# Fitting a minibinder to a Shewanella peptidase

How do we cover a surface where greasy side chains sit among charged and polar ones? Burying the first kind pays, but stripping water from the others costs energy unless the binder offers something in return. That is the problem this putative peptidase from Shewanella poses for our 63-residue minibinder.

Here is the target: MNVALLSHTDTANASKALRYFINGLSNDLKSLPVVYIASEPDAQRQFFNPIADCYRQLGFNTVQYVELEQDFDAQATLKVLRAAGLVHLSGGDTFRFLYWLKQRGLDKQLYHLAENGLPIVGVSAGAMILTPDISSAILCGDTNSIGLANTSALNIVPFQFVPHVKNPQEPTAQIMDFVAHTQQDLLLCSDDDAVVLHSGLLMTESSLIPKNIHYFGQPNLVQQA

And here is the starting binder: MRIRRIEYEGTSYIAVLIRMDGELYLNVIVSDDPDRITQASAEVEDESEIEEILRELIEELRQ

The two are predicted to dock like this:
């Protein structure tokens, strides 16, 4: 399992984390496409284009855009994913993103890809998707406007995630209550924090600790006592 | 996931062998466009078939 969890892409420590993550990958992987999965339609590619340029500068030849909502082609998407060198899960509306991933069955396919060792980068909403549950999204101000009933997510890492935290080292009472109530560990990141998890145990329903966690900046893993 | 680079008649191919939903897939890629790839793929029933299927996929891409 190879995962990078970012709160934002444009900060010094986020950039360091992404470079570290990509430089640890084999050169053969960089000859395969990055598959960028958009959380919502990006018709002008306003959010896609800068990210695609970033991956090309990091050594990937091709970056492919995948959209989940309007012009979704299931067989074409699976074909692209089977040839991917890296999957990038965009930021945006976390509840909407998970809803459409589930509607398209891609939550299960991404889990299988992670089992095969495919590198996955998640940014904000995309990082929360990689966790056991996205209920932590309310702590960063997301609202379940699409009415997603089941917030269980991909469960690739053994903790929930809160991006955009102003002061991760001083968790609020609301954050501490959330950890106690859910009985799950909670990773807090400011925009200038990131976490990279290299080659470890794939997290299942059991509580497993990744073997190699690398922190960039000052993220805080608030653990249930 | 297994990755193998193949040089054949001046062209570089990347072969990806991956298991998804219990099925084994062999995918062969030539990337010549920043926005898309040219690829051919096939399901593999048995690992002994990999070299034959790989040759067939490369021939498909050369057409």
């Amino acid at each position: 399992m190879n995962v990078a969890l970012l709160s934002h892409t444009d900060t010094a420590n986020a950039s360091k984390a992404l470079r570290y993550f990509i430089n640890g990958l084999s050169n053969d992987l960089k000859s395969l496409p990055v598959v960028y999965i958009a959380s919502e339609p990006d018709a002008q590619r306003q959010f896609f284009n800068p990210i695609a340029d970033c991956y090309r500068q990091l050594g990937f030849n091709t970056v492919q855009y995948v959209e989940l909502e309007q012009d979704f082609d299931a067989q074409a998407t699976l074909k692209v994913l089977r040839a991917a060198g890296l999957v990038h899960l965009s930021g945006g509306d976390t509840f909407r993103f998970l809803y459409w991933l589930k509607q398209r069955g891609l939550d299960k396919q991404l889990y299988h890809l992670a089992e095969n060792g495919l590198p996955i980068v998640g940014v904000s909403a995309g990082a929360m998707i990689l966790t056991p549950d996205i209920s932590s999204a309310i702590l960063c101000g997301d609202t379940n406007s699409i009415g997603l009933a089941n917030t269980s997510a991909l469960n690739i890492v053994p903790f929930q995630f809160v991006p955009h935290v102003k002061n991760p080292q001083e968790p609020t009472a609301q954050i501490m209550d959330f950890v106690a109530h859910t009985q799950q560990d909670l990773l807090l990141c400011s925009d200038d924090d990131a976490v990279v998890l290299h080659s470890g145990l794939l997290m299942t329903e059991s509580s497993l600790i990744p073997k190699n966690i690398h922190y960039f900046g000052q993220p805080n893993l608030v653990q249930q006592a | 996931m297994r990755i193998r680079r193949i040089e054949y008649e001046g062209t570089s191919y990347i072969a990806v062998l991956i298991r998804m939903d219990g099925e084994l897939y062999l995918n062969v890629i030539v990337s010549d466009d920043p926005d898309r790839i040219t690829q051919a793929s096939a399901e593999v029933e048995d690992e002994s078939e990999i070299e034959e299927i790989l040759r067939e996929l490369i021939e498909e891409l050369r057409q």

Every structure and binding outcome we discuss is a computed estimate, with no measurement behind it. Each mutant is built on, and compared with, the best design so far, which we call the baseline. Replacements are always in the binder.

## The loops and middle strands

We begin with D to S at position 21 and I to K at position 37, which the calculation disfavors. Both sit in loops. Neither the start nor this mutant can be placed reliably on the target, so contacts offer no explanation.

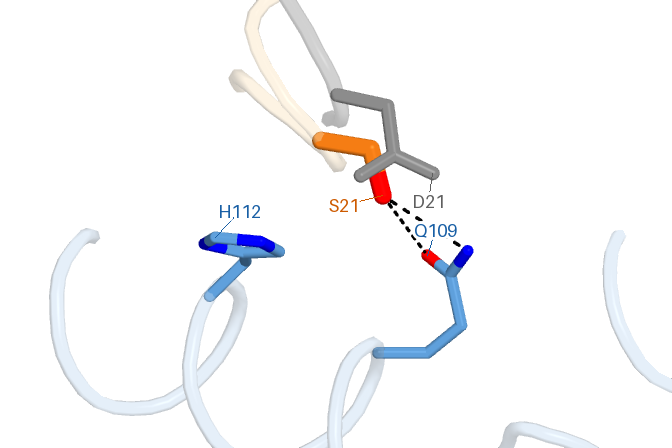
D to S at position 21, with the old side chain gray, the new one orange, and target Q109 and H112 blue. Each close-up shows one of several predicted models, with close polar atoms joined by dashes; the text goes by what most predictions agree on, which may be fewer bonds.

V to W at position 16, with D to Q at position 21, is also disfavored. The second strand gains bulk and the loop loses a charge, but we still have no dependable complex to inspect.

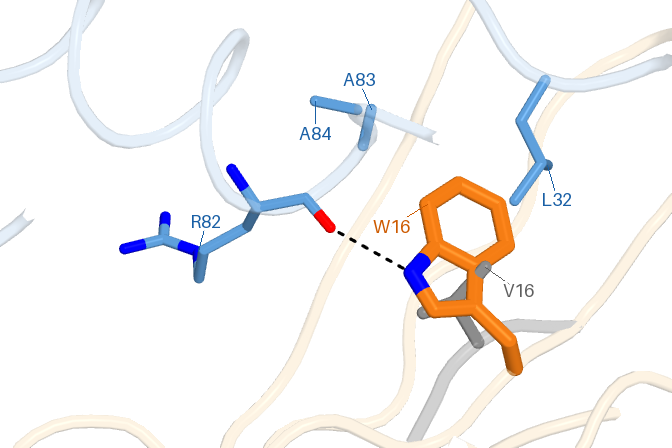
V to W at position 16, with target L32, R82, A83 and A84.

For D to T at position 21 and P to T at position 34, the calculation is essentially indifferent. Binder T21 rests against target H112, while T34 finds no lasting partner. The start remains our baseline.

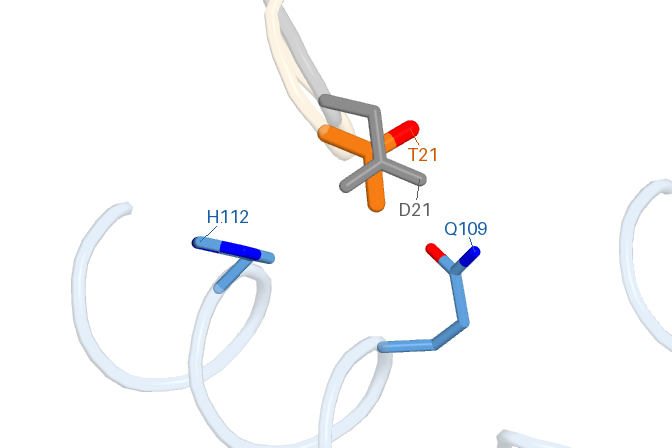
D to T at position 21, with target Q109 and H112.

Y to R at position 25, with I to V at position 50, is favored and becomes the baseline. On the third strand, R25 lies against target R82 despite their shared positive charge, and V50, in the helix, makes no persistent target contact. Removing tyrosine may matter more than adding arginine, though either replacement could be responsible.

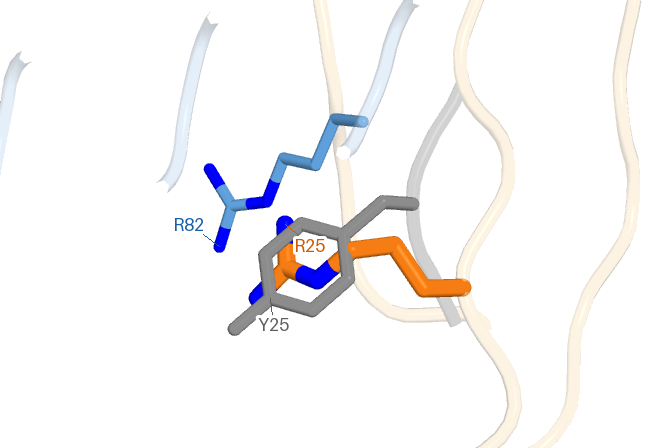
Y to R at position 25, with target R82.

Next come I to Y at position 37 and S to T at position 41, a favored pair that we carry forward. Y37 keeps isoleucine's contact with target P33, reaches T62 and hydrogen-bonds to the backbone of S31. On the fourth strand, T41 presses against target R82, which serine only grazed. These gains may offset two losses at R82: packing by binder R25, and binder N27's hydrogen bond to its backbone.

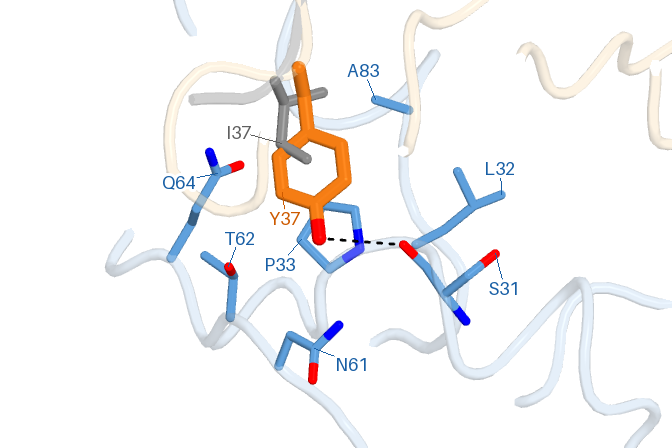
I to Y at position 37, with target S31, P33 and T62.

## The sheet face and the amino terminus

N to F at position 27, with D to L at position 35, is strongly disfavored. In the baseline, N27 lies against target R82 and D35 skims target T62. With both made hydrophobic, the binder has no reliable placement.

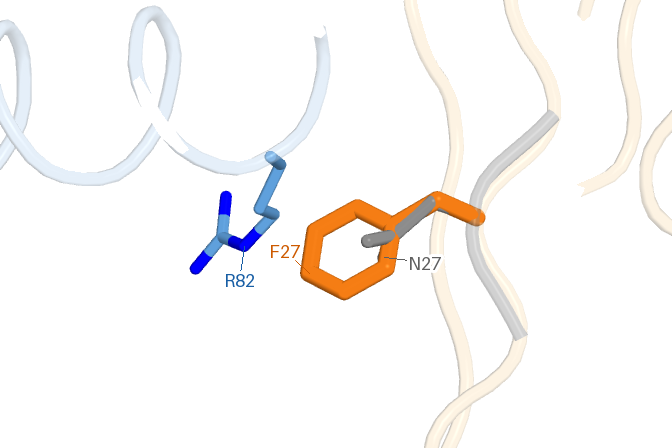
N to F at position 27, overlaid on the baseline's pose, with target R82.

The calculation heavily disfavors M to S at position 1 with I to H at position 14. Binder M1 nestles among target L29, N116 and L118, sharing a backbone hydrogen bond with N116, while binder I14 covers target D28 and L32. Docking becomes uncertain, plausibly because polar side chains replace useful hydrocarbon.

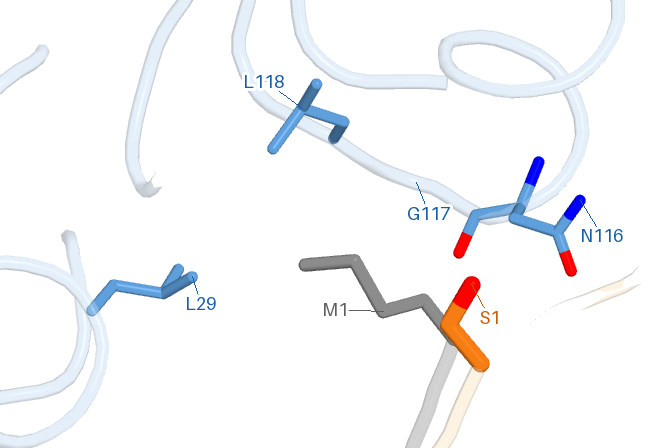
M to S at position 1, overlaid on the baseline's pose, with target L29, N116 and L118.

Try N to Y at position 27 with D to A at position 35, and the mutant is sharply disfavored. The contacts with target R82 and T62 can no longer be traced. Perhaps position 27 lacks room for a ring, although both aromatic mutants also remove binder D35.

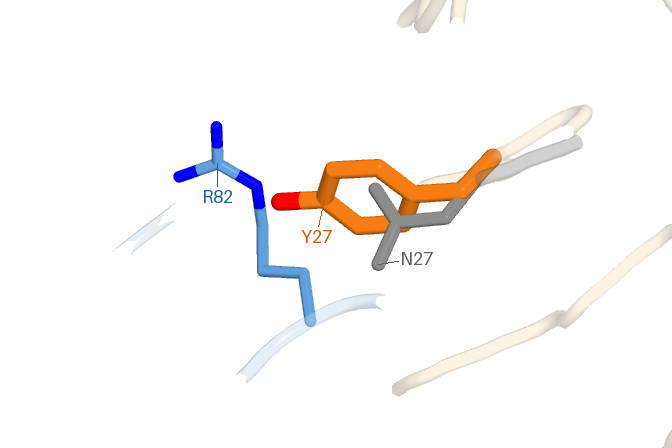
N to Y at position 27, with target R82.

I to F at position 29, with P to L at position 34, is disfavored by a wide margin. I29 fits against target L32 and A83, and the backbone of binder P34 hydrogen-bonds to target T62. The mutant has no settled orientation, which could reflect a crowded strand or a loosened loop.

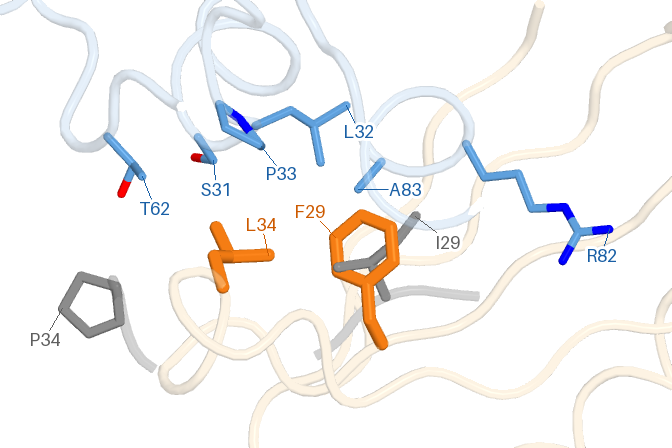
I to F at position 29 and P to L at position 34, with target L32, T62 and A83.

I to L at position 14 and R to M at position 19 are strongly disfavored together. I14 meets target D28 and L32, while binder R19 hydrogen-bonds through its backbone to target N116. Leucine is still greasy and methionine keeps that backbone, so these contacts do not readily explain why the placement becomes uncertain.

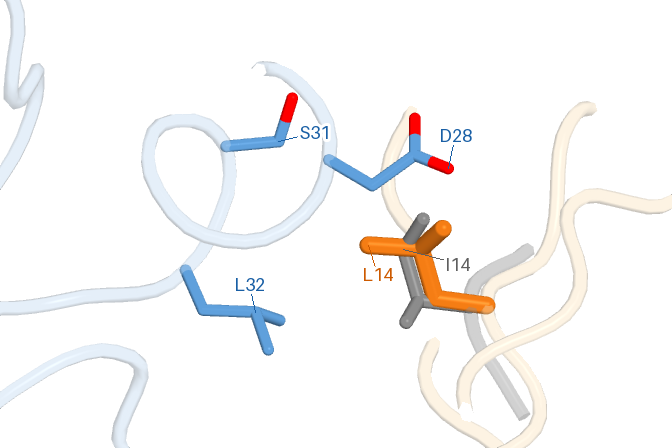
I to L at position 14, with target D28, S31 and L32.

## The strands facing the target's helices

Q to V at position 39, on its own, is favored by the calculation and joins the baseline. Glutamine touches target K79 and hydrogen-bonds to its backbone; valine keeps only the packing. We can infer that a compact, beta-branched side chain suits this fourth-strand site enough to make that bond dispensable.

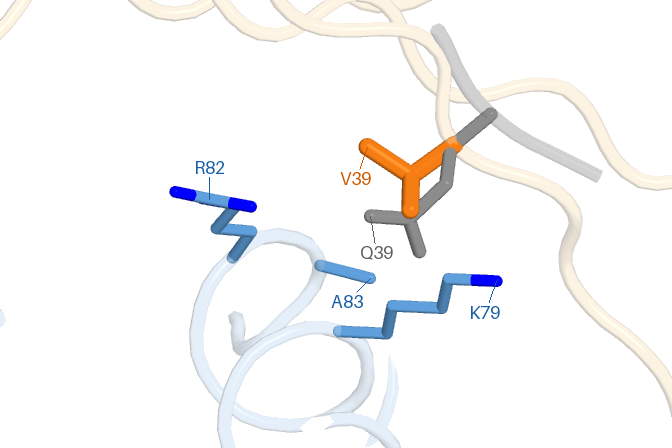
Q to V at position 39, with target K79, R82 and A83.

The calculation also favors I to L at position 18 with T to S at position 41, so we keep both. L18 meets target N116 and S41 meets target R82, just as their predecessors do. Elsewhere, binder V39 picks up target R82, and binder D21 loses a hydrogen bond to target H112. The contacts give no clear reason for the gain.

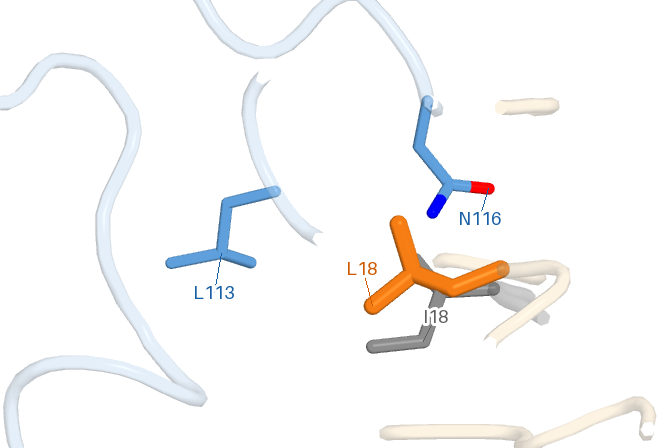
I to L at position 18, with target L113 and N116.

D to L at position 21, with V to W at position 39, is heavily disfavored. D21 sits against target H112, and binder V39 against target K79 and R82. No trustworthy complex remains: tryptophan may be too large, or the loop may need a polar residue.

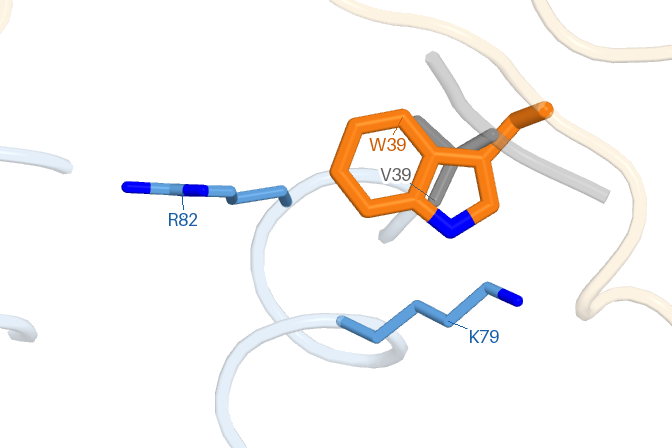
V to W at position 39, with target K79 and R82.

Now take R to W at position 25 and D to H at position 35, which the calculation strongly disfavors. W25 stays against target R82 without the charge repulsion, while binder H35 loses aspartate's faint touch on target T62. Binder I14 trades target D28 for S31, and binder V16 and L18 reach target L32 and R82, respectively. Binder I29 leaves target L32 and A83, suggesting that the sheet shifts to a poorer fit.

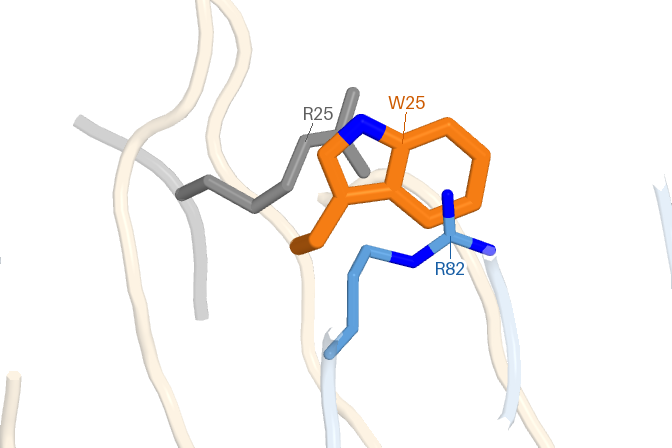
R to W at position 25, with target R82.

## The first strand and the rim

M to V at position 1, with N to Q at position 27, is sharply disfavored and leaves the docking unresolved. Valine may fall short of target L29, N116 and L118, which methionine reaches, or glutamine's extra carbon may spoil the fit against target R82.

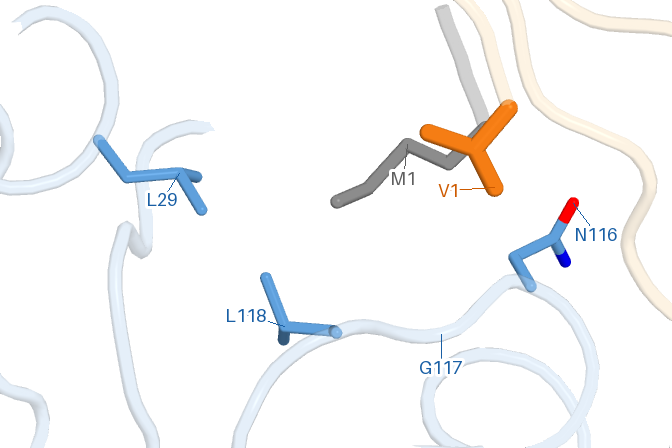
M to V at position 1, overlaid on the baseline's pose, with target L29, N116 and L118.

With R to F at position 5 and D to E at position 21, the mutant is greatly disfavored. Binder R5 forms a salt bridge with target D28 and a hydrogen bond with S31. Phenylalanine can make neither, a likely reason the placement turns unreliable, though lengthening the acid beside target H112 could contribute.

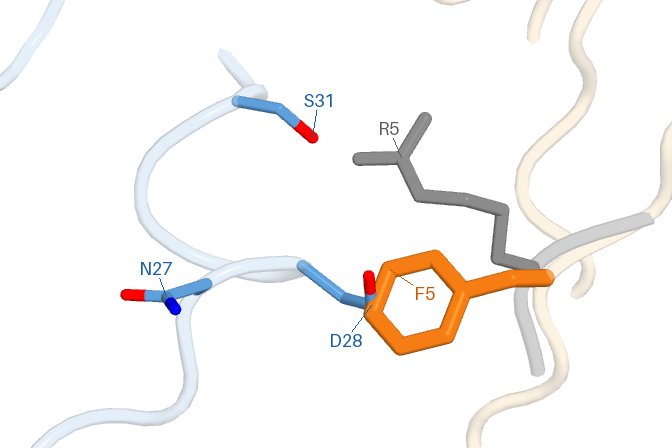
R to F at position 5, with target N27, D28 and S31.

R to Q at position 25, with Y to I at position 37, is favored and becomes the baseline. Neutral Q25 only brushes target R82. Binder I37 keeps target P33 but gives up tyrosine's contacts with S31, L32 and T62, and binder M1 loses target L29. Relief of the repulsion between arginines may outweigh these losses, but neither replacement is tested alone.

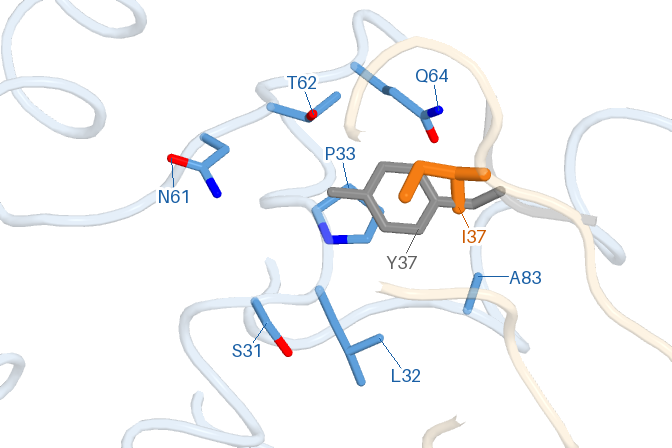
Y to I at position 37, with target S31, L32, P33 and T62.

## The whole interface

That mutant is the best of the series: MRIRRIEYEGTSYIAVLLRMDGELQLNVIVSDDPDRITVASAEVEDESEVEEILRELIEELRQ

The calculation favors it far above the start and places it confidently on the target. It differs from the start by carrying L18, Q25, V39 and V50.

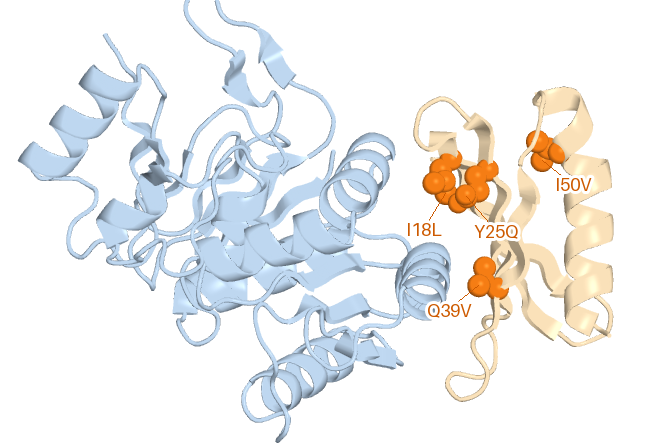
The final complex, with the target pale blue, the binder pale orange, and side chains that differ from the start as orange spheres.

So what does this target want? The predictions favor a binder sheet with flexible or branched hydrophobic side chains: M1 against target N116 and L118, I3 against target L29, I14 and I29 around target L32, L18 against target N116, M20 against target H112 and L113, and a compact V39 against target K79.

On the polar side, they favor keeping binder R5 paired with target D28, and a small amide, binder N27, bonded to the backbone of target R82. The backbones of binder M1 and R19 hold target N116, and that of binder P34 holds target T62.

Since most replacements come in pairs, the cautions are tentative. The predictions lean toward a neutral polar residue at binder position 25, and away from shortening M1, altering I14, or putting aromatic rings at positions 5, 25, 27, 29 and 39.